# Side-chain replacements in a nanobody against an ACT domain-containing protein

The target is an ACT domain-containing protein from Gudongella.

Target sequence: MTKTLHAMVKNGPESLMRITGLMKRRGCEVKSLRLELDEDSSMSTLVITLGANDDEMDNIIMQMRRFQDVFQLIEKYN

Starting nanobody, numbered sequentially along its chain: EVQLVESGGGLVQPGGSLRLSCAASGRTFSILGMGWFRQAPGKGRELVASIYSENGKTYYPDSVEGRFTISRDNAKRMVYLQMNSLRAEDTAVYYCAAAVLNEGSPYWNYWGQGTQVTVSS

Predicted starting complex, target first:
Amino acid sequence: MTKTLHAMVKNGPESLMRITGLMKRRGCEVKSLRLELDEDSSMSTLVITLGANDDEMDNIIMQMRRFQDVFQLIEKYN
Amino acid sequence: EVQLVESGGGLVQPGGSLRLSCAASGRTFSILGMGWFRQAPGKGRELVASIYSENGKTYYPDSVEGRFTISRDNAKRMVYLQMNSLRAEDTAVYYCAAAVLNEGSPYWNYWGQGTQVTVSS
């Protein structure tokens, strides 16, 4: 399964480290990743496209939603 | 398309309170988040509160944490900013903003006209 996730995150580099660490630990495929600072809010938008089986995808998304620095997570299929 | 209209700005004494309102119209179900920004003369625009539709999480910078509260009423399509313990440095034009996901554009891509808040003796 492939999904594109759009996240609003605080502390972009630290959030990215936690998120990519999670993905490495779960062995999921990272197909693309983009982090952009929003200068007006000092928060960042993360767009990441993942490949994983259905159960792993659900677990990854659920764990990302629990991170304190992740304020929004929107799922899209590719 | 989303339209935002602020109200509730005015003159208030230091230590006072003020409640700003933002009425949203148009395709409001597309809104991912609502925020309040402020801009003082000669300064950049800064976020002072945001609330996200998915989970209701809120964010405040340290400068206003504990003094400002964002809330929403989805039935009325309203977002509010309660400002308590106001200080002279809170004087600014306050803007309501909305985020609708649109690739290639800034996250905050719809804005109101602004409402003036002045904190003075």

Every structure and outcome here comes from a model's prediction rather than from an experiment.

## L32G, G33S and N55D

How does the starting nanobody respond to L32G and G33S in CDR1, with N55D in CDR2?

The mutant is computed to be unfavorable and cannot be placed reliably. Binder L32 originally rests against target I74 and hydrogen-bonds through its backbone to target Q72. Losing that hydrophobic side chain may hurt, though the other replacements could contribute. The start remains the current lead.

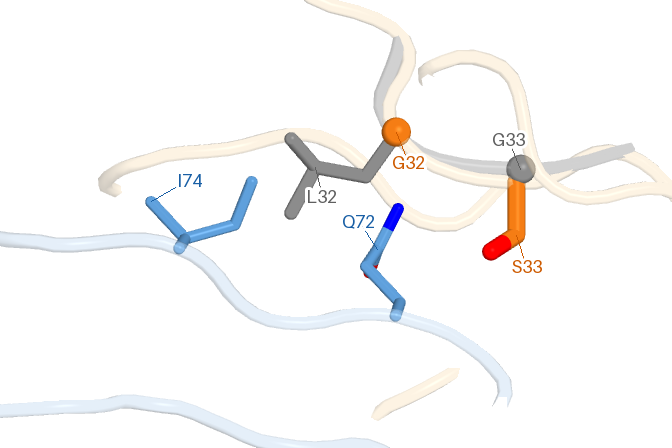
L32G and G33S are overlaid on the earlier pose near target Q72 and I74, with old side chains gray, new ones orange and target residues blue. Each close-up shows one of several predicted models, with close polar atoms joined by dashes; only those that persist from model to model count as bonds in the text.

## E54D, K57R and S105G

What follows from E54D and K57R in CDR2, plus S105G in CDR3?

Together they are computed to be favorable, and all three carry forward. Binder D54 trades a salt bridge with target R65 and contacts with L73 for contacts with Q72 and I74. Binder R57 stays against target F71, hydrogen-bonding to the backbone of Q68 and V70 instead of F67 and V70. Position 105 has no lasting contact either way. No single replacement can be credited.

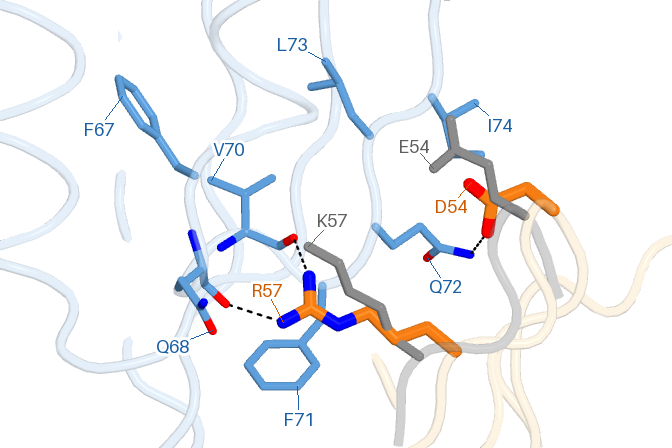
K57R and E54D appear with target F67, Q68 and V70 through I74.

## D54Y

What happens with tyrosine at CDR2 position 54?

D54Y is computed to be strongly unfavorable, leaving no dependable pose. The aspartate hydrogen-bonds to target Q72 and lies against I74, where an aromatic ring may be too bulky.

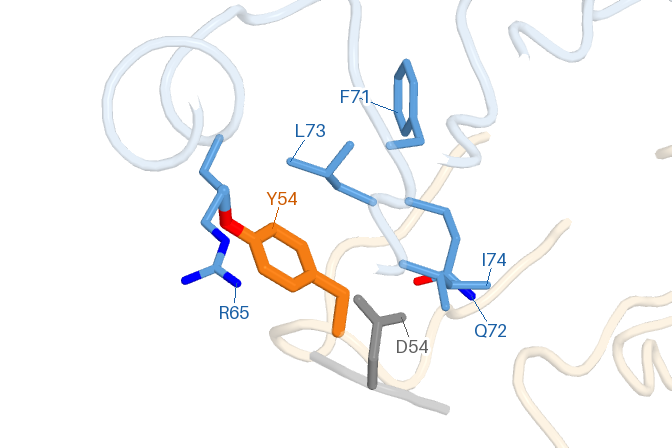
D54Y is shown with target R65 and F71 through I74.

## Y59M, E103G and Y107R

How does Y59M in CDR2 fare alongside E103G and Y107R in CDR3?

This combination is computed to be unfavorable. Binder M59 keeps the tyrosine's contacts with target K10, M43 and F71, but E103G removes a salt bridge to target K76. Binder R107 leaves target M8 and Q72 to pair with E36 and hydrogen-bond to T45, close to positively charged R34. Which change is costly remains unresolved.

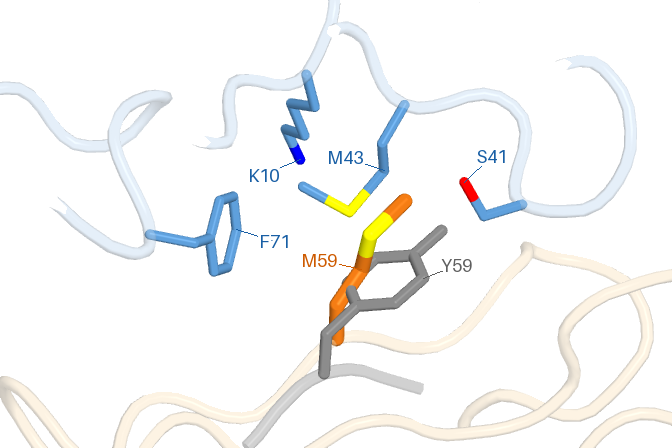
Y59M sits among target K10, S41, M43 and F71.

## N55Y, Y59F and G104D

What do N55Y and Y59F in CDR2 do together with G104D in CDR3?

They are computed to be strongly unfavorable, and no reliable complex emerges. In the current lead, N55 hydrogen-bonds to the target F71 backbone, Y59 meets target K10, M43 and F71, and G104 grazes target R34. Added bulk, a missing hydroxyl or lost flexibility could each be responsible.

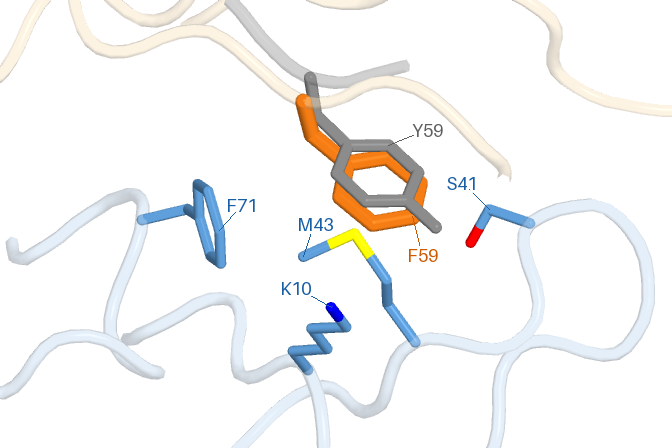
Y59F is drawn beside target K10, S41, M43 and F71.

## P106I

Does exchanging proline for isoleucine in CDR3 matter?

P106I is computed to be favorable and becomes the current lead. The proline has no persistent contact, whereas isoleucine nestles against target H6, A7, M8 and Q72, and its backbone hydrogen-bonds to target T45. Binder G104 also gains a backbone hydrogen bond to target R34. A hydrophobic side chain on a less constrained backbone probably fits these strands better.

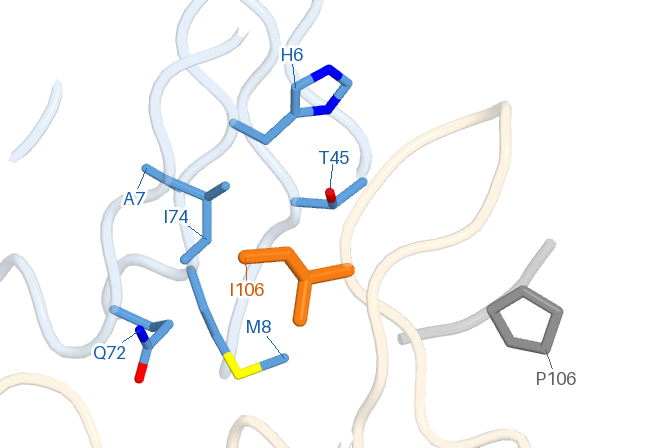
P106I is shown near target H6, A7, M8, T45 and Q72, with the old binder overlaid on the new pose.

## Y59R

How does arginine fare at CDR2 position 59?

This replacement is computed to be strongly unfavorable. The tyrosine lies against target S42, M43 and F71, while arginine retains only F71. A flexible, charged side chain seems poorly matched to this largely nonpolar patch.

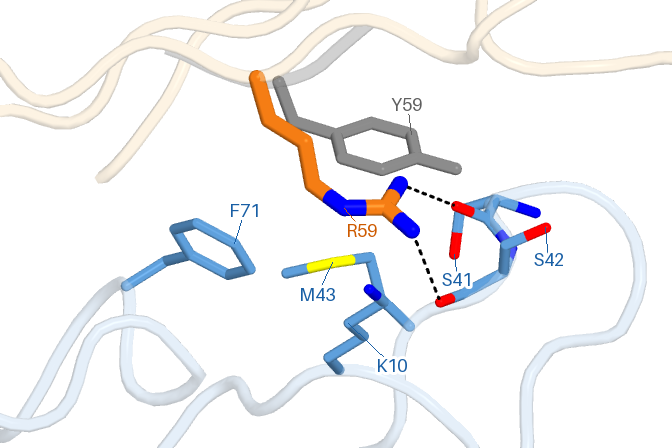
Y59R appears with target K10, S41, S42, M43 and F71.

## N55E, G104Q and I106Q

What comes of combining N55E in CDR2 with G104Q and I106Q in CDR3?

The result is computed to be strongly unfavorable, without a trustworthy pose. Polar glutamine may undo the packing of binder I106 around target A7 and M8. However, the mutant also alters G104, whose backbone bonds to target R34, and adds a charge at lightly engaged position 55.

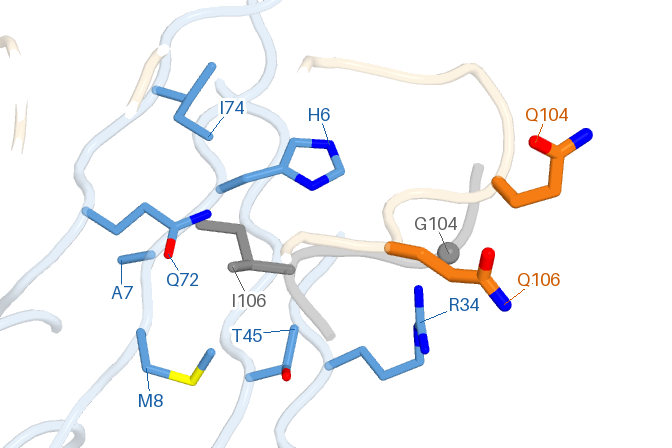
I106Q and G104Q are drawn with target H6, A7, M8, R34 and T45.

## D54E

What if CDR2 position 54 returns to glutamate?

D54E is computed to be neutral, so aspartate stays. Both acids form a salt bridge with target R65 and a backbone hydrogen bond to target Q72, which may explain why the extra length matters little.

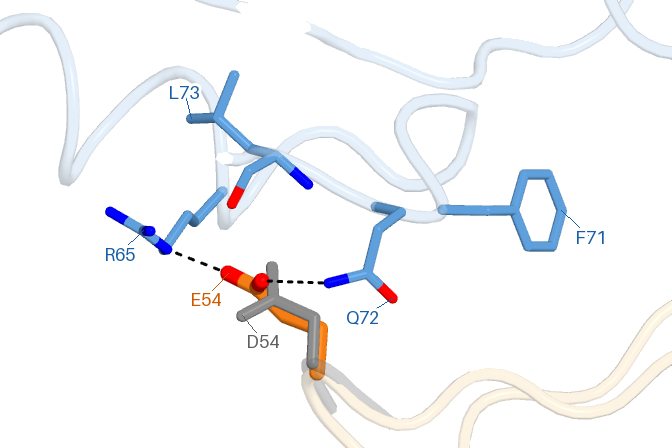
D54E lies beside target R65, F71, Q72 and L73.

## S53E

How is a negative charge received at CDR2 position 53?

The effect of S53E is computed to be negligible, and serine stays. Glutamate turns a glancing contact with target Q72 into a hydrogen bond, but through its backbone, so the charge apparently adds little.

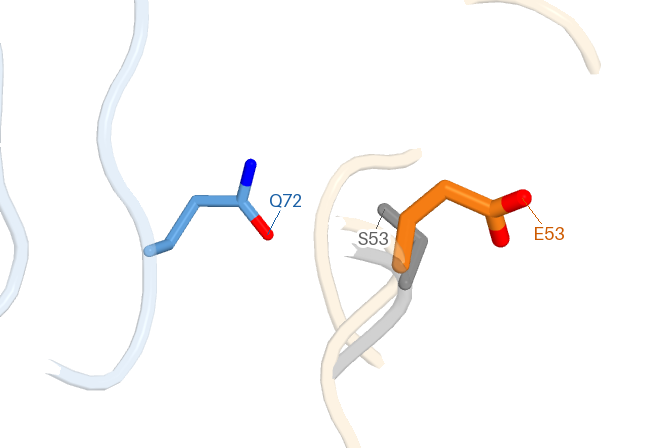
S53E is shown with target Q72.

## Y107R

What does Y107R in CDR3 do alone?

It is computed to be neutral and is not kept. The tyrosine hydrogen-bonds to target E36 and leans on T45. Arginine forms a salt bridge with E36, but repulsion from nearby target R34 may cancel the benefit.

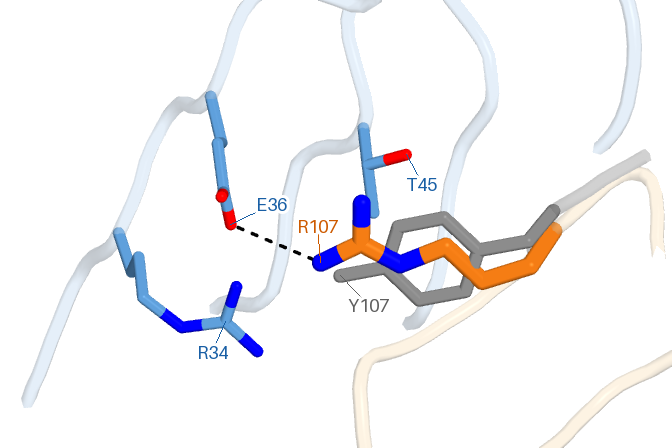
Y107R appears among target R34, E36 and T45.

## Y52L, D54Q and I106L

How do Y52L and D54Q in CDR2 combine with I106L in CDR3?

This mutant is computed to be strongly unfavorable, and its placement is uncertain. It removes a ring from target M8 and F71, neutralizes the partner of target R65, and reshapes the side chain against target H6 through M8. Any of these could account for the decline.

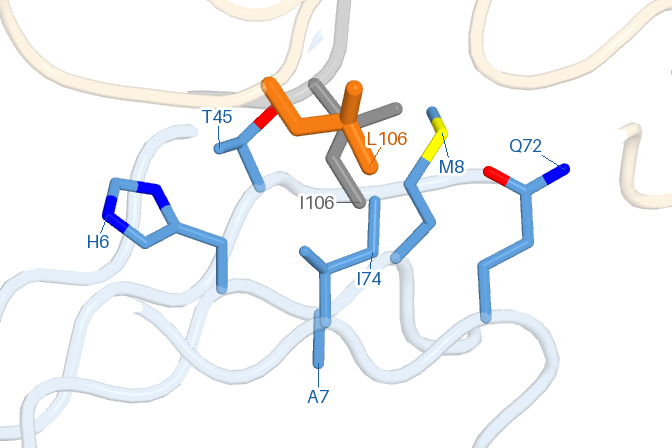
I106L is pictured with target H6, A7, M8, T45 and Q72.

## L32Y

What does an aromatic ring do at CDR1 position 32?

L32Y is computed to make little difference, so leucine remains. Both side chains rest on target Q72 and I74, suggesting that either provides enough surface. Contacts gained elsewhere with those same residues bring no evident benefit.

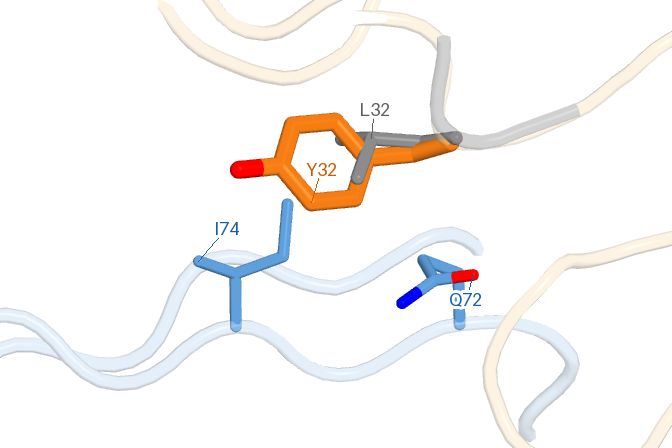
L32Y sits beside target Q72 and I74.

## Y52F

What happens when CDR2 residue Y52 loses its hydroxyl?

Y52F is computed to be favorable and carries forward. Phenylalanine keeps the contacts with target M8 and F71 and adds M43 and Q72, although binder W108 loses touch with target M8. The less polar ring probably settles more closely into this hydrophobic patch.

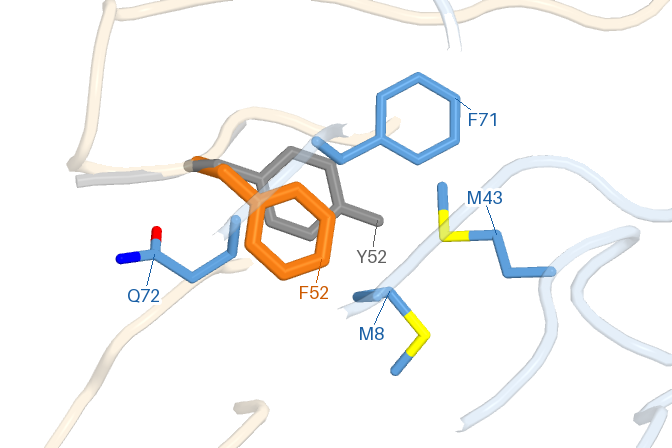
Y52F is shown among target M8, M43, F71 and Q72.

## D54N, T58I and G104S

What is the effect of D54N and T58I in CDR2, with G104S in CDR3?

The trio is computed to be favorable and joins the current lead. Binder N54 gives up the salt bridge with target R65 and hydrogen bonds to Q72 and L73, bonding instead to the backbone of R65 and V70. Binder position 58 still lacks a stable contact, and S104 preserves the backbone bond to target R34. Their contributions cannot be separated.

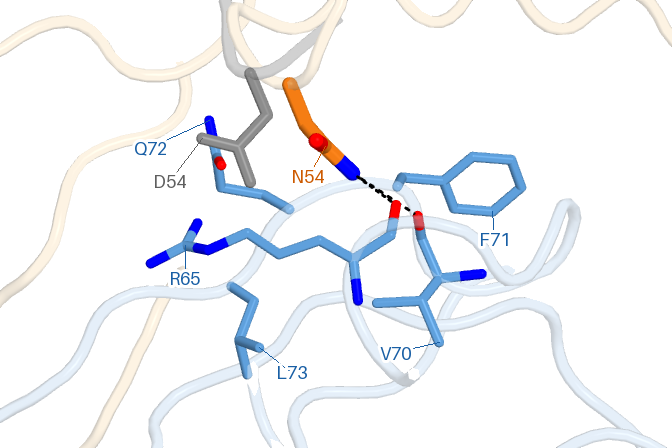
D54N appears with target R65 and V70 through L73.

## Y59R

How does Y59R fare in a CDR2 that now carries F52, N54 and I58?

Again it is computed to be strongly unfavorable, this time with no reliable pose. The tyrosine's packing against target M43 and F71 appears important in both backgrounds.

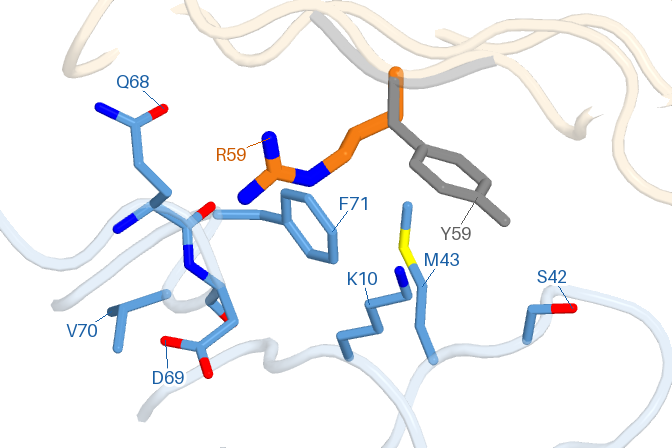
Y59R is overlaid on the earlier pose near target K10, S42, M43 and F71.

## G105S

What if serine returns to CDR3 position 105?

G105S is computed to be strongly unfavorable. Either residue only brushes target H6, R34, T45 and V47, yet binder I106 loses its backbone hydrogen bond to target T45, and binder Y107 its hydrogen bond to target R34. Glycine probably permits a loop shape that positions these neighbors.

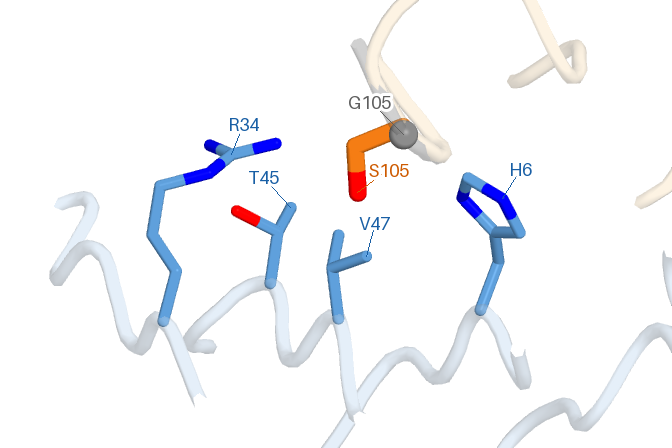
G105S is drawn with target H6, R34, T45 and V47.

## What this target wants from a binder

The best design carries Y52F, E54N (by way of aspartate), K57R, T58I, G104S, S105G and P106I. It is computed to be far more favorable than the start, with a confidently predicted interface.

Its sequence: EVQLVESGGGLVQPGGSLRLSCAASGRTFSILGMGWFRQAPGKGRELVASIFSNNGRIYYPDSVEGRFTISRDNAKRMVYLQMNSLRAEDTAVYYCAAAVLNESGIYWNYWGQGTQVTVSS

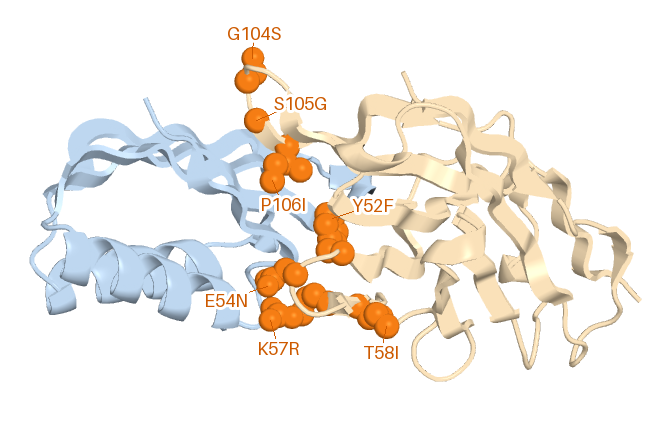
The whole complex shows the target in pale blue and the binder in pale orange, with side chains that differ from the start as orange spheres.

The predictions favor hydrophobic cover for the target's strands: binder F52 and Y59 over target M43 and F71, and binder I106 against target H6, A7 and M8, preceded by a flexible G105. Binder L32 and L101 add packing on target I74.

Around this core, they favor polar partners for the target backbone between R65 and V70, supplied by binder N54 and R57, although neither is tested alone. Binder Y107 hydrogen-bonds to target R34 and E36, while the unvaried framework residues F37, R45 and L47 engage the target around D40 and S41.

The predictions tolerate L32Y, S53E and Y107R without rewarding them. They argue against arginine at binder position 59, a bulky tyrosine at 54, and even a side chain as small as serine at 105.